# An antibody Fv against a Micromonospora SCP-2 protein

The surface in question is a set of strands and adjoining loops, with both charged and hydrophobic side chains, on an SCP-2 sterol transfer family protein from Micromonospora. All structures and binding effects described here are computed, not measured.

Target sequence: MADPIAEFFTALTLRHDTAVRKITGTIRCDLVADGRIEYWFVDIKDGDMDVSREKRDADCLIRADKTLFRRFVTGEGNAMVAWLGYRIYIAGRTDLFRAFERLFPGPVGARDPRNLAGGPGSLAR

Starting Fv: VH: QVQLVESGGVVVQPGGSLRLSCAASGFIFSFSGLHWVRQAPGKGLEWVSLIMNVDGSTHYSDSVKGRFTISRDNSKNSLYLQMNSLRTEDTALYYCAKETDDMEYAEPIDAWGQGTLVTVSS VL: QSVLTQPPSASGTPGQRVTISCSGSSANNFLFFVNWYQHLPGTAPKLLIYSGDYRASGVPDRFSGSKSGTSASLAISGLQSEDEADYYCAASFKFNTVVFGGGTKLTVL

Predicted structure:
């Protein structure tokens, strides 16, 4: 599949989520891979989001390993748990991070109560 | 060849003002964040200030906030540090430094000048 | 007021391997971005290692970096007399600020 991180950020420009409905502020995500940083800048104005690839100063800085961030945008990881576990760096307005974190999809399998652990060829492999 | 050449370091009295300059060449100046870093006699390196390349935002260490102002002039490939209300603890060798101009890197400081000496004494 | 702790000195003989540590506190989650600098007396500082373990261009492969949690290390194998220098770790701290460690003076005996 193509880049799920790019798909996540591109889709933000089309969303008007209740999680950010009354939020105004800027977020920069610094995604680290192979000693390099991939920048994503999100400008939120009353829930309307605009995204660019610029290294700009922002109200909230989120820094993470790109592989870890990919897990957030695919529902395979939890950004709040990662922050509390010192696996990501958050600086500035943490209220923006808490609102932004709610834009990630929920855990894989959390939407089906009959989704049993260890299904053939799934998480057990 | 990347070159960063600082100038303006002199002896100045406490409470005085001084402006340092840094002439740059050998890289795309407007693509790089720029730093001042200093080293007091017998001490280690201390970060002083950053001016970012995209939006021109400025950042300062707590020790110089409100007294020092970093600025850049992209048309002259020059970085400046205006130092006001100088104190004896500001005595140091002041380095001009640049972040990588490669948009894919973690933006480490990848080149430094030789420094200009500022002495604040009565 | 460094929040990055380095030993003030280290020493070795030619051919040995020397390790210099850089330790942050639990508040230093930013150690993703640890860089190492060599400062030879009378010269400009020089980038050796960036982002914890990537070698800068032109740096001999006997210099290597590692990181774990809130700690980072610089290792120099095959120690040579020209390696006698001051070594600094650095990281981003808070929003777009930089912090240097206190520096380690390496002596080659």
């Amino acid at each position: 599949m193509a880049d799920p991180i790019a798909e996540f950020f591109t889709a933000l420009t089309l969303r008007h989520d209740t999680a950010v409905r009354k939020i105004t502020g800027t977020i920069r995500c610094d995604l680290v891979a192979d000693g390099r940083i991939e920048y994503w800048f999100v400008d939120i104005k009353d829930g309307d989001m605009d995204v660019s690839r610029e290294k700009r100063d922002a109200d909230c800085l989120i820094r993470a390993d790109k592989t870890l961030f990919r897990r957030f945008v695919t529902g395979e990881g939890n950004a709040m748990v990662a922050w509390l576990g010192y696996r990501i760096y958050i600086a500035g307005r943490t209220d923006l991070f808490r609102a932004f974190e709610r834009l990630f999809p929920g855990p894989v399998g959390a939407r089906d109560p009959r989704n049993l652990a260890g299904g053939p060829g799934s998480l057990a492999r | 060849q990347v070159q960063l050449v600082e100038s303006g370091g002199v002896v100045v009295q406490p409470g005085g003002s001084l402006r340092l300059s840094c002439a740059a060449s050998g890289f795309i100046f407007s693509f790089s964040g720029l730093h001042w870093v200093r080293q007091a006699p017998g001490k280690g390196l201390e970060w002083v200030s950053l001016i970012m390349n995209v939006d021109g935002s400025t950042h300062y260490s707590d020790s110089v906030k409100g007294r020092f102002t970093i600025s850049r002039d992209n048309s002259k490939n020059s970085l400046y540090l205006q130092m006001n209300s100088l104190r004896t603890e500001d005595t140091a060798l002041y380095y001009c430094a640049k972040e990588t101009d490669d948009m894919e890197y973690a933006e480490p400081i990848d080149a430094w000048g030789q420094g200009t000496l500022v002495t604040v004494s009565s | 007021q460094s929040v990055l702790t380095q030993p003030p000195s280290a020493s070795g003989t030619p051919g040995q391997r020397v390790t210099i540590s850089c330790s942050g506190s639990s508040a230093n989650n930013f150690l993703f971005f640890v860089n190492w600098y060599q400062h030879l007396p009378g010269t400009a500082p020089k980038l050796l290692i960036y982002s914890g373990d990537y070698r800068a261009s032109g740096v001999p492969d006997r210099f290597s970096g590692s990181k774990s949690g809130t700690s980072a290390s610089l290792a120099i194998s095959g120690l040579q007399s020209e390696d006698e220098a001051d070594y600094y770790c650095a990281a981003s701290f808070k929003f777009n600020t930089v912090v240097f460690g206190g520096g380690t003076k390496l002596t080659v005996l």

Residues are numbered sequentially along each chain, without an antibody numbering scheme. The starting Fv, which the model cannot place reliably on the target, is the first running best.

## The binding loops of both chains

As a result of changing heavy-chain Val54 to Trp (CDR-H2), heavy-chain Glu107 to Leu (CDR-H3) and light-chain Phe33 to Arg (CDR-L1), predicted affinity is lost. Neither design has a dependable pose, so contacts offer no explanation.

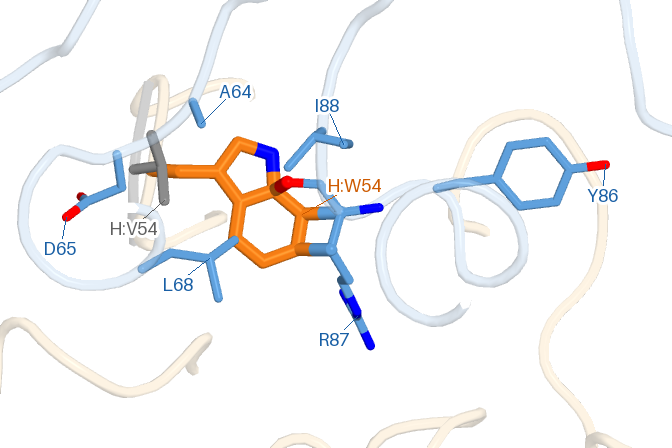
Heavy-chain Val54 to Trp near target Tyr86, Arg87 and Ile88, with the old side chain gray, the new one orange and target residues blue. Each close-up shows one of several predicted models, with close polar atoms joined by dashes; only those that persist from model to model count as bonds in the text.

Versus the running best, the variant with heavy-chain Glu107 to Val, light-chain Phe32 to Pro and light-chain Tyr54 to Asn (CDR-L2) is predicted to be the weaker binder. It gives up a charge and two aromatic rings, and its placement remains uncertain.

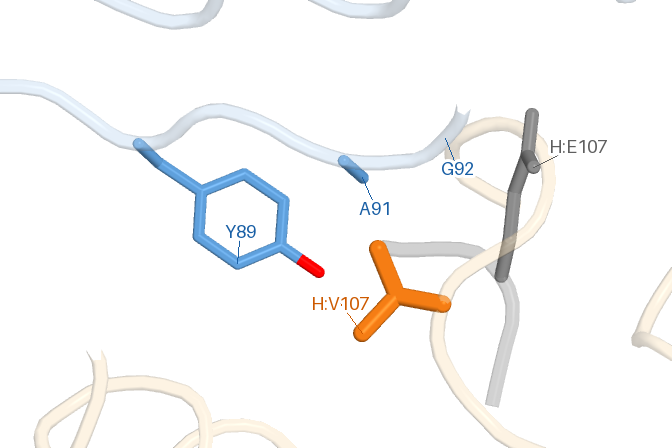
Heavy-chain Glu107 to Val near target Tyr89, Ala91 and Gly92.

What heavy-chain Glu104 to Tyr does, together with light-chain Asn29 to Lys, Phe95 to Tyr and Asn96 to Tyr, is reduce modelled binding. The added tyrosines in CDR-H3 and CDR-L3 bring no defined interface.

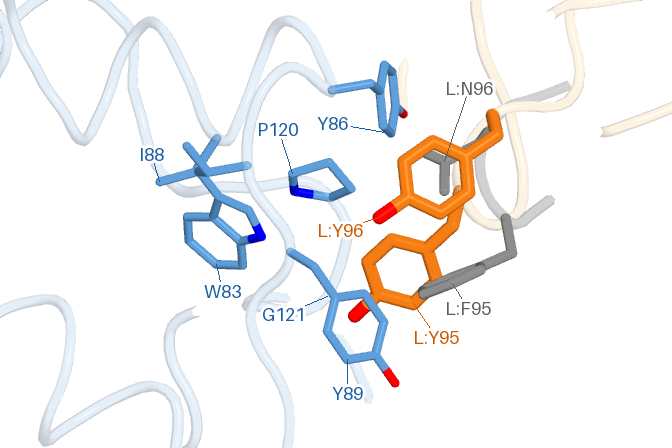
Light-chain Phe95 to Tyr and Asn96 to Tyr near target Trp83, Tyr86, Ile88 and Tyr89.

With heavy-chain Tyr105 to Phe and the light-chain framework edit Tyr50 to Asn, computed affinity falls. Again there are no trustworthy contacts to interpret, and the starting Fv remains the running best.

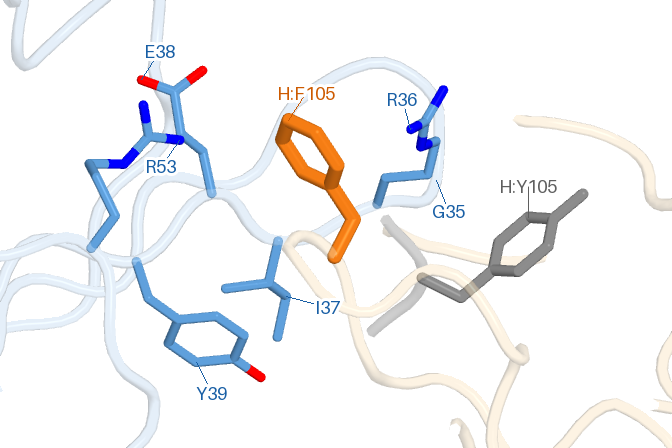
Heavy-chain Tyr105 to Phe near target Arg36, Ile37 and Tyr39.

## CDR-L2 and the heavy-chain loops

The variant carrying only light-chain Tyr54 to Arg is predicted to be the stronger binder and becomes the running best. A defined pose appears, in which the arginine hydrogen-bonds to the backbone of target Asp34. Its long, flexible hydrogen-bond donor may help settle CDR-L2 against this loop.

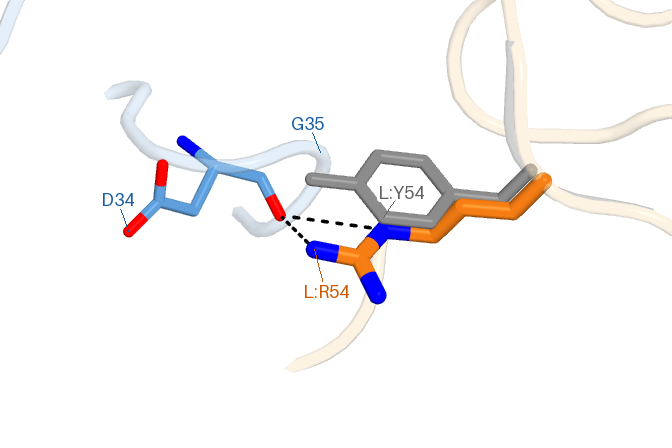
Light-chain Tyr54 to Arg beside target Asp34 and Gly35.

What heavy-chain Glu99 to Asn does is sharply reduce predicted binding. The CDR-H3 glutamate forms a salt bridge with target Lys55, which the shorter, neutral asparagine cannot, and the pose becomes uncertain. This isolated edit suggests that the charge pair anchors the complex.

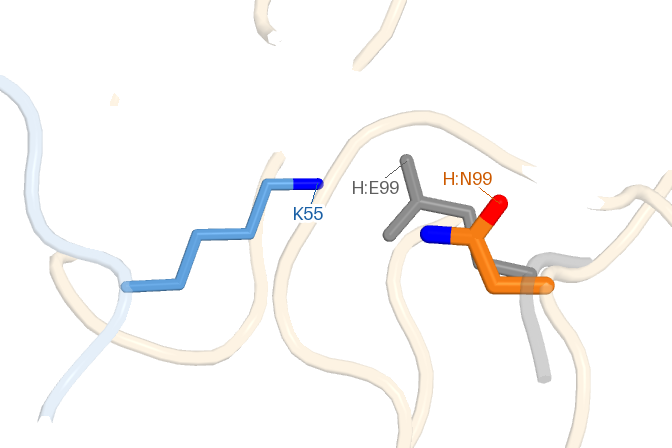
Heavy-chain Glu99 to Asn beside target Lys55.

As a result of heavy-chain Asp55 to Gly, heavy-chain Glu104 to Asp and light-chain Phe95 to Asn, much of the modelled affinity is lost. Beforehand, heavy-chain Asp55 lies against target Arg56 and bonds to the backbone of target Asp57, while heavy-chain Glu104 pairs backbone to backbone with target Ile37. Light-chain Phe95 covers target Leu61, Arg63, Tyr89 and Ala91, a largely nonpolar patch that asparagine should suit poorly. The variant has no reliable pose, and the edits cannot be separated.

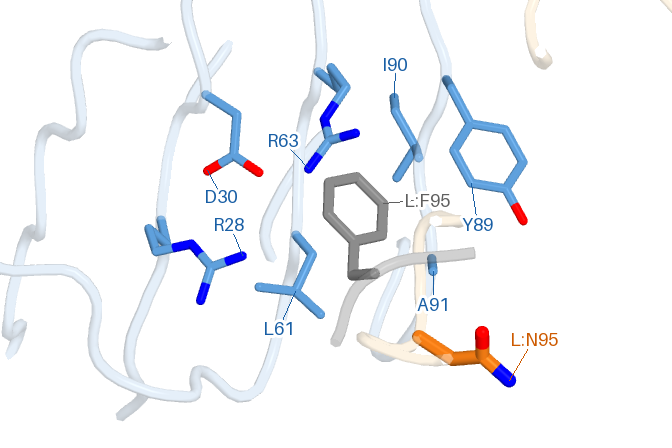
Light-chain Phe95 to Asn near target Leu61, Arg63, Tyr89 and Ala91.

## CDR-L1 and CDR-L3

Versus the running best, the light-chain Phe93 to Gly variant is expected to bind more weakly. The ring only grazes target Tyr89, too little to explain why the pose becomes unreliable without it. It may instead support the shape of CDR-L3.

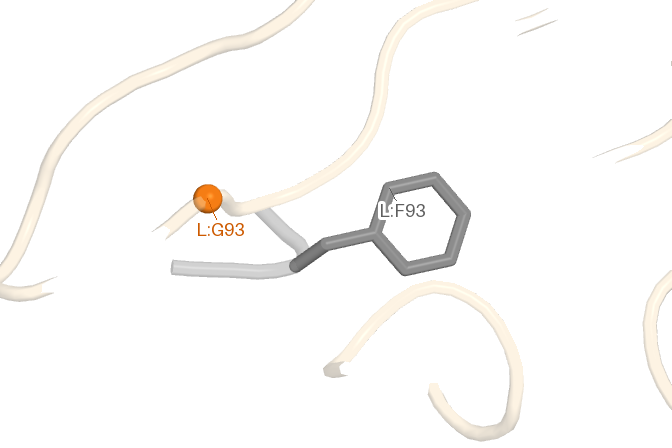
Light-chain Phe93 to Gly, with no target residue near enough to draw.

What light-chain Asn28 to Tyr and Asn96 to Asp do is boost predicted binding, and both are carried forward. Where light-chain Asn28 only brushes target Tyr86, the larger tyrosine rests on target Tyr86, Ile88 and Tyr89. Light-chain Asn96 hydrogen-bonds to target Arg28 and Asp57, whereas the aspartate forms a salt bridge with that arginine and lies against target Lys55. Light-chain Phe30 and Leu31 also gain packing on target Arg87 and Ile88, respectively, as does heavy-chain Ser57 on target Asp57. Either edit could contribute.

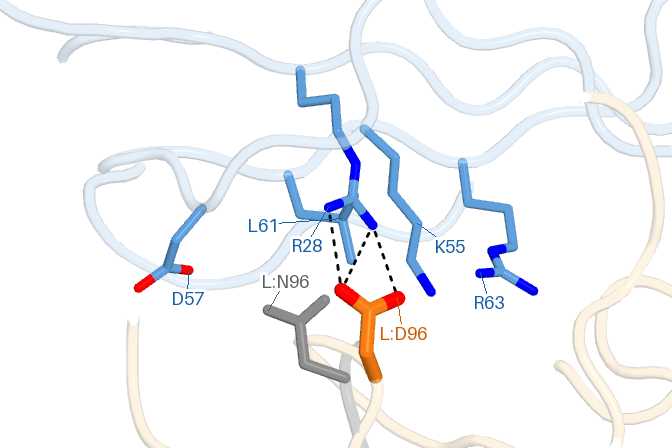
Light-chain Asn96 to Asp near target Arg28, Lys55 and Asp57.

With heavy-chain Tyr105 to His and light-chain Leu31 to Ala, computed affinity drops steeply. The tyrosine lies on target Arg36, and the leucine fits against target Arg63, Ala64 and Ile88 while its backbone bonds to Arg63. Both replacements are smaller, so lost packing plausibly explains why no dependable pose remains.

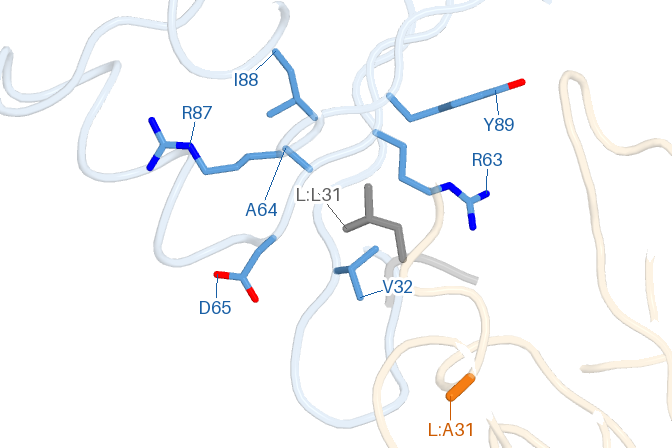
Light-chain Leu31 to Ala near target Arg63, Ala64 and Ile88.

## CDR-H2 and the other loops

The variant with heavy-chain Asp55 to Gly, heavy-chain Ala106 to Gly and light-chain Phe33 to Pro is predicted to bind more strongly and becomes the running best. Heavy-chain position 55 gives up its bond to the backbone of target Asp57 and keeps only a light touch on target Arg56, so that aspartate appears dispensable here. Heavy-chain Ala106 skims target Gly35 and Ile37, but the more flexible glycine makes a backbone hydrogen bond to target Lys55. Light-chain position 33 shifts from target Val32 and Gly35 to Gly35 and Ile37. Heavy-chain Glu107 meanwhile moves its salt bridge from target Lys55 to Arg63 and settles on Ile37. The gain may reflect this joint rearrangement.

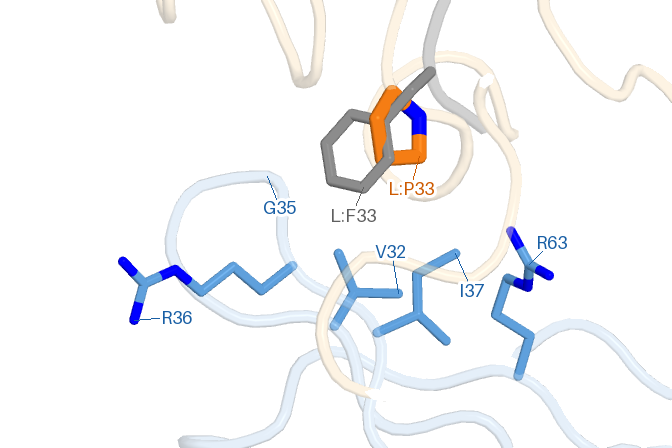
Light-chain Phe33 to Pro near target Val32, Gly35 and Ile37.

What heavy-chain Gly55 to Arg, heavy-chain Ser57 to Gln and light-chain Tyr28 to Arg do is greatly reduce modelled binding. The pose is no longer dependable. One new arginine introduces like charge near target Arg56, the glutamine adds bulk beside target Asp57, and the other arginine replaces the ring lying on target Tyr86, Ile88 and Tyr89. Any of these could be responsible.

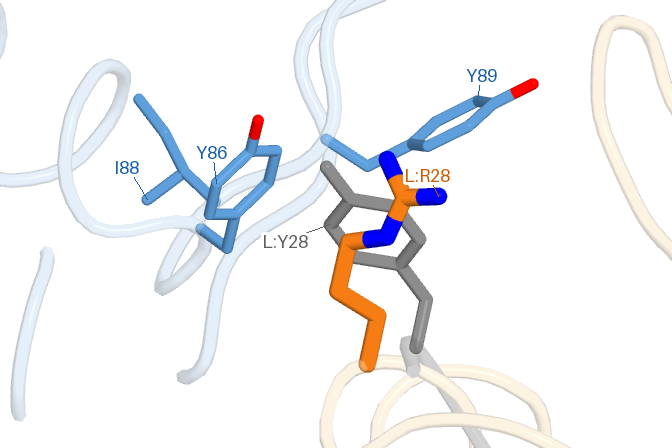
Light-chain Tyr28 to Arg near target Tyr86, Ile88 and Tyr89.

As a result of heavy-chain Met52 to Tyr, Ser57 to Gly and Met103 to Glu, with light-chain Gly52 to Asn, predicted affinity is gained, and all four are kept. Heavy-chain position 52 moves from target Lys55 and Arg56 to Arg56 and Asp57. The glycine has less contact with target Asp57 than the serine, perhaps leaving room for heavy-chain His59, which now packs and hydrogen-bonds there. Heavy-chain position 103 leaves target Glu54 and Lys55 for marginal contact with Ile37 and Tyr39, and light-chain Asn52 just reaches target Gly35. Light-chain Asp96 exchanges one like-charged neighbour, target Asp57, for another, target Asp30. No edit can be credited alone.

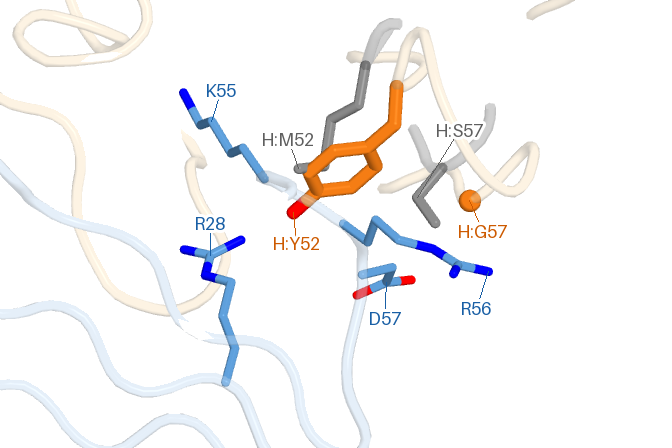
Heavy-chain Met52 to Tyr and Ser57 to Gly near target Lys55, Arg56 and Asp57.

## The light-chain loops and their heavy-chain neighbours

Versus the running best, the variant with heavy-chain Tyr52 to Asn and light-chain Tyr28 to Met, Leu31 to Tyr and Phe95 to Met is expected to be a much weaker binder. It removes the rings lying on target Arg56 and Asp57, on Tyr86, Ile88 and Tyr89, and on Leu61, Ala91 and Gly92, while adding bulk beside target Arg63. Its placement is uncertain, possibly because so much packing changes at once.

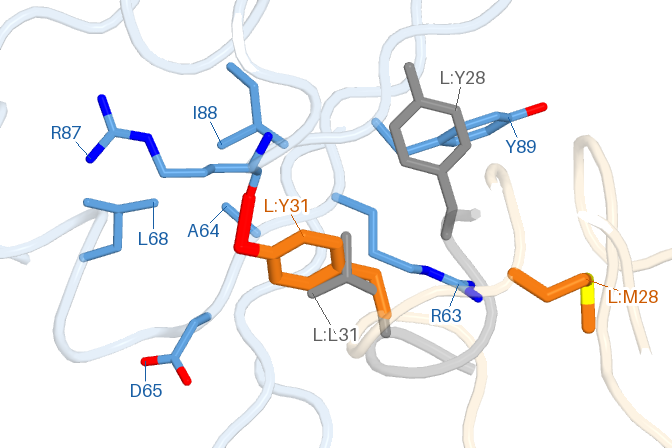
Light-chain Leu31 to Tyr and Tyr28 to Met near target Arg63, Ile88 and Tyr89.

What heavy-chain Glu99 to Trp and light-chain Leu31 to Tyr do is cut predicted binding severely. Tryptophan lies against target Lys55 but forfeits the salt bridge, as asparagine must. The new tyrosine packs on target Arg63, Arg87 and Ile88 and bonds to the backbone of target Tyr86, Arg87 and Ile88. However, the backbone bond to target Arg63 disappears, light-chain Tyr28 loses target Tyr86 and Ile88, and light-chain Phe30 loses target Arg87. The larger ring seems to displace its neighbours.

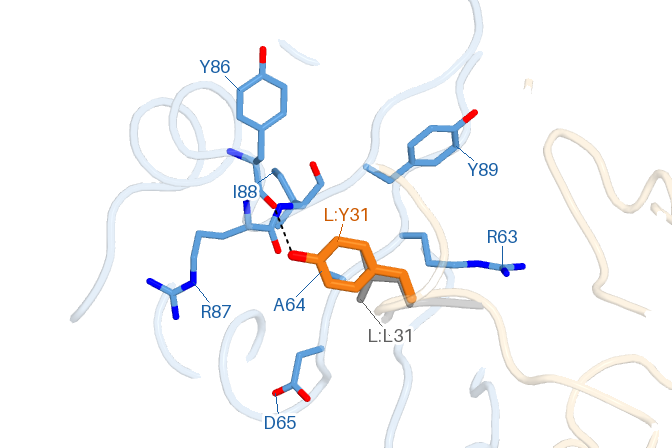
Light-chain Leu31 to Tyr near target Arg63, Tyr86, Arg87 and Ile88.

With heavy-chain Gly57 to Gln and Gly106 to Arg, and light-chain Phe95 to Tyr and Asp96 to Leu, computed affinity falls markedly. The glutamine gains packing and a hydrogen bond at target Asp57, the arginine keeps the backbone bond to target Lys55 and packs there, and heavy-chain Glu107 bonds to target Tyr39. Against this, the leucine cannot keep the salt bridges to target Arg28 and Lys55, and heavy-chain Glu104 loses its backbone pairing with target Ile37. Light-chain position 95 also leaves target Leu61, Ala91 and Gly92 for Asp57 and the backbone of Ala58. These losses apparently outweigh the additions.

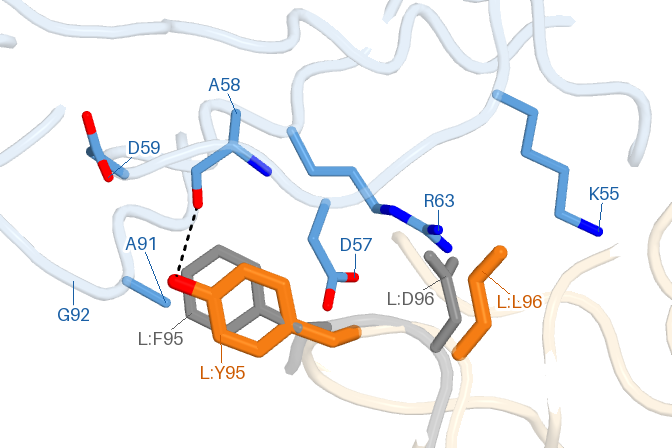
Light-chain Phe95 to Tyr and Asp96 to Leu near target Lys55, Asp57, Ala58 and Ala91.

## The interface as a whole

The best design overall carries heavy-chain Tyr52, Gly55, Gly57, Glu103 and Gly106 with light-chain Tyr28, Pro33, Asn52, Arg54 and Asp96. It has a well-defined modelled interface and is predicted to bind far better than the starting Fv.

Final Fv: VH: QVQLVESGGVVVQPGGSLRLSCAASGFIFSFSGLHWVRQAPGKGLEWVSLIYNVGGGTHYSDSVKGRFTISRDNSKNSLYLQMNSLRTEDTALYYCAKETDDEEYGEPIDAWGQGTLVTVSS VL: QSVLTQPPSASGTPGQRVTISCSGSSAYNFLFPVNWYQHLPGTAPKLLIYSNDRRASGVPDRFSGSKSGTSASLAISGLQSEDEADYYCAASFKFDTVVFGGGTKLTVL

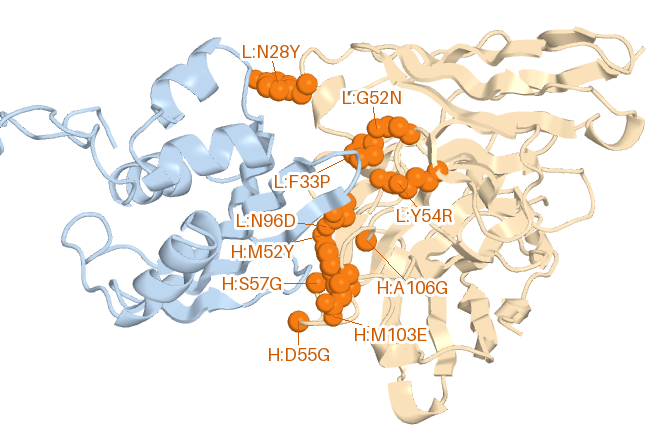
The final complex, with the target pale blue, the binder pale orange and side chains that differ from the start as orange spheres.

The predictions favor acidic partners for the target's basic residues: heavy-chain Glu99 for Lys55, heavy-chain Glu107 for Arg63, and light-chain Asp96 for Arg28 and Lys55. Of these, only Glu99 is tested alone. They also favor aromatic and hydrophobic packing, with light-chain Tyr28, Phe30, Phe32 and Phe93 along target Tyr86 through Tyr89, light-chain Phe95 on target Leu61 and Ala91, and a medium-sized leucine at light-chain position 31.

Heavy-chain Tyr52 and His59 cover the target loop at Arg56 and Asp57, and heavy-chain Tyr105 covers target Arg36. Backbone bonds from heavy-chain Glu104 and Gly106 complete the CDR-H3 contact. Light-chain Arg54 brings the first defined pose, although it is not among the final design's main contacts.

The modelled outcomes argue against neutralizing the three acids, removing the packing rings, shrinking or enlarging light-chain Leu31, or placing long side chains at heavy-chain positions 55, 57 and 106. Most of these cautions rest on combined edits, so they apply more firmly to the patterns than to any one residue.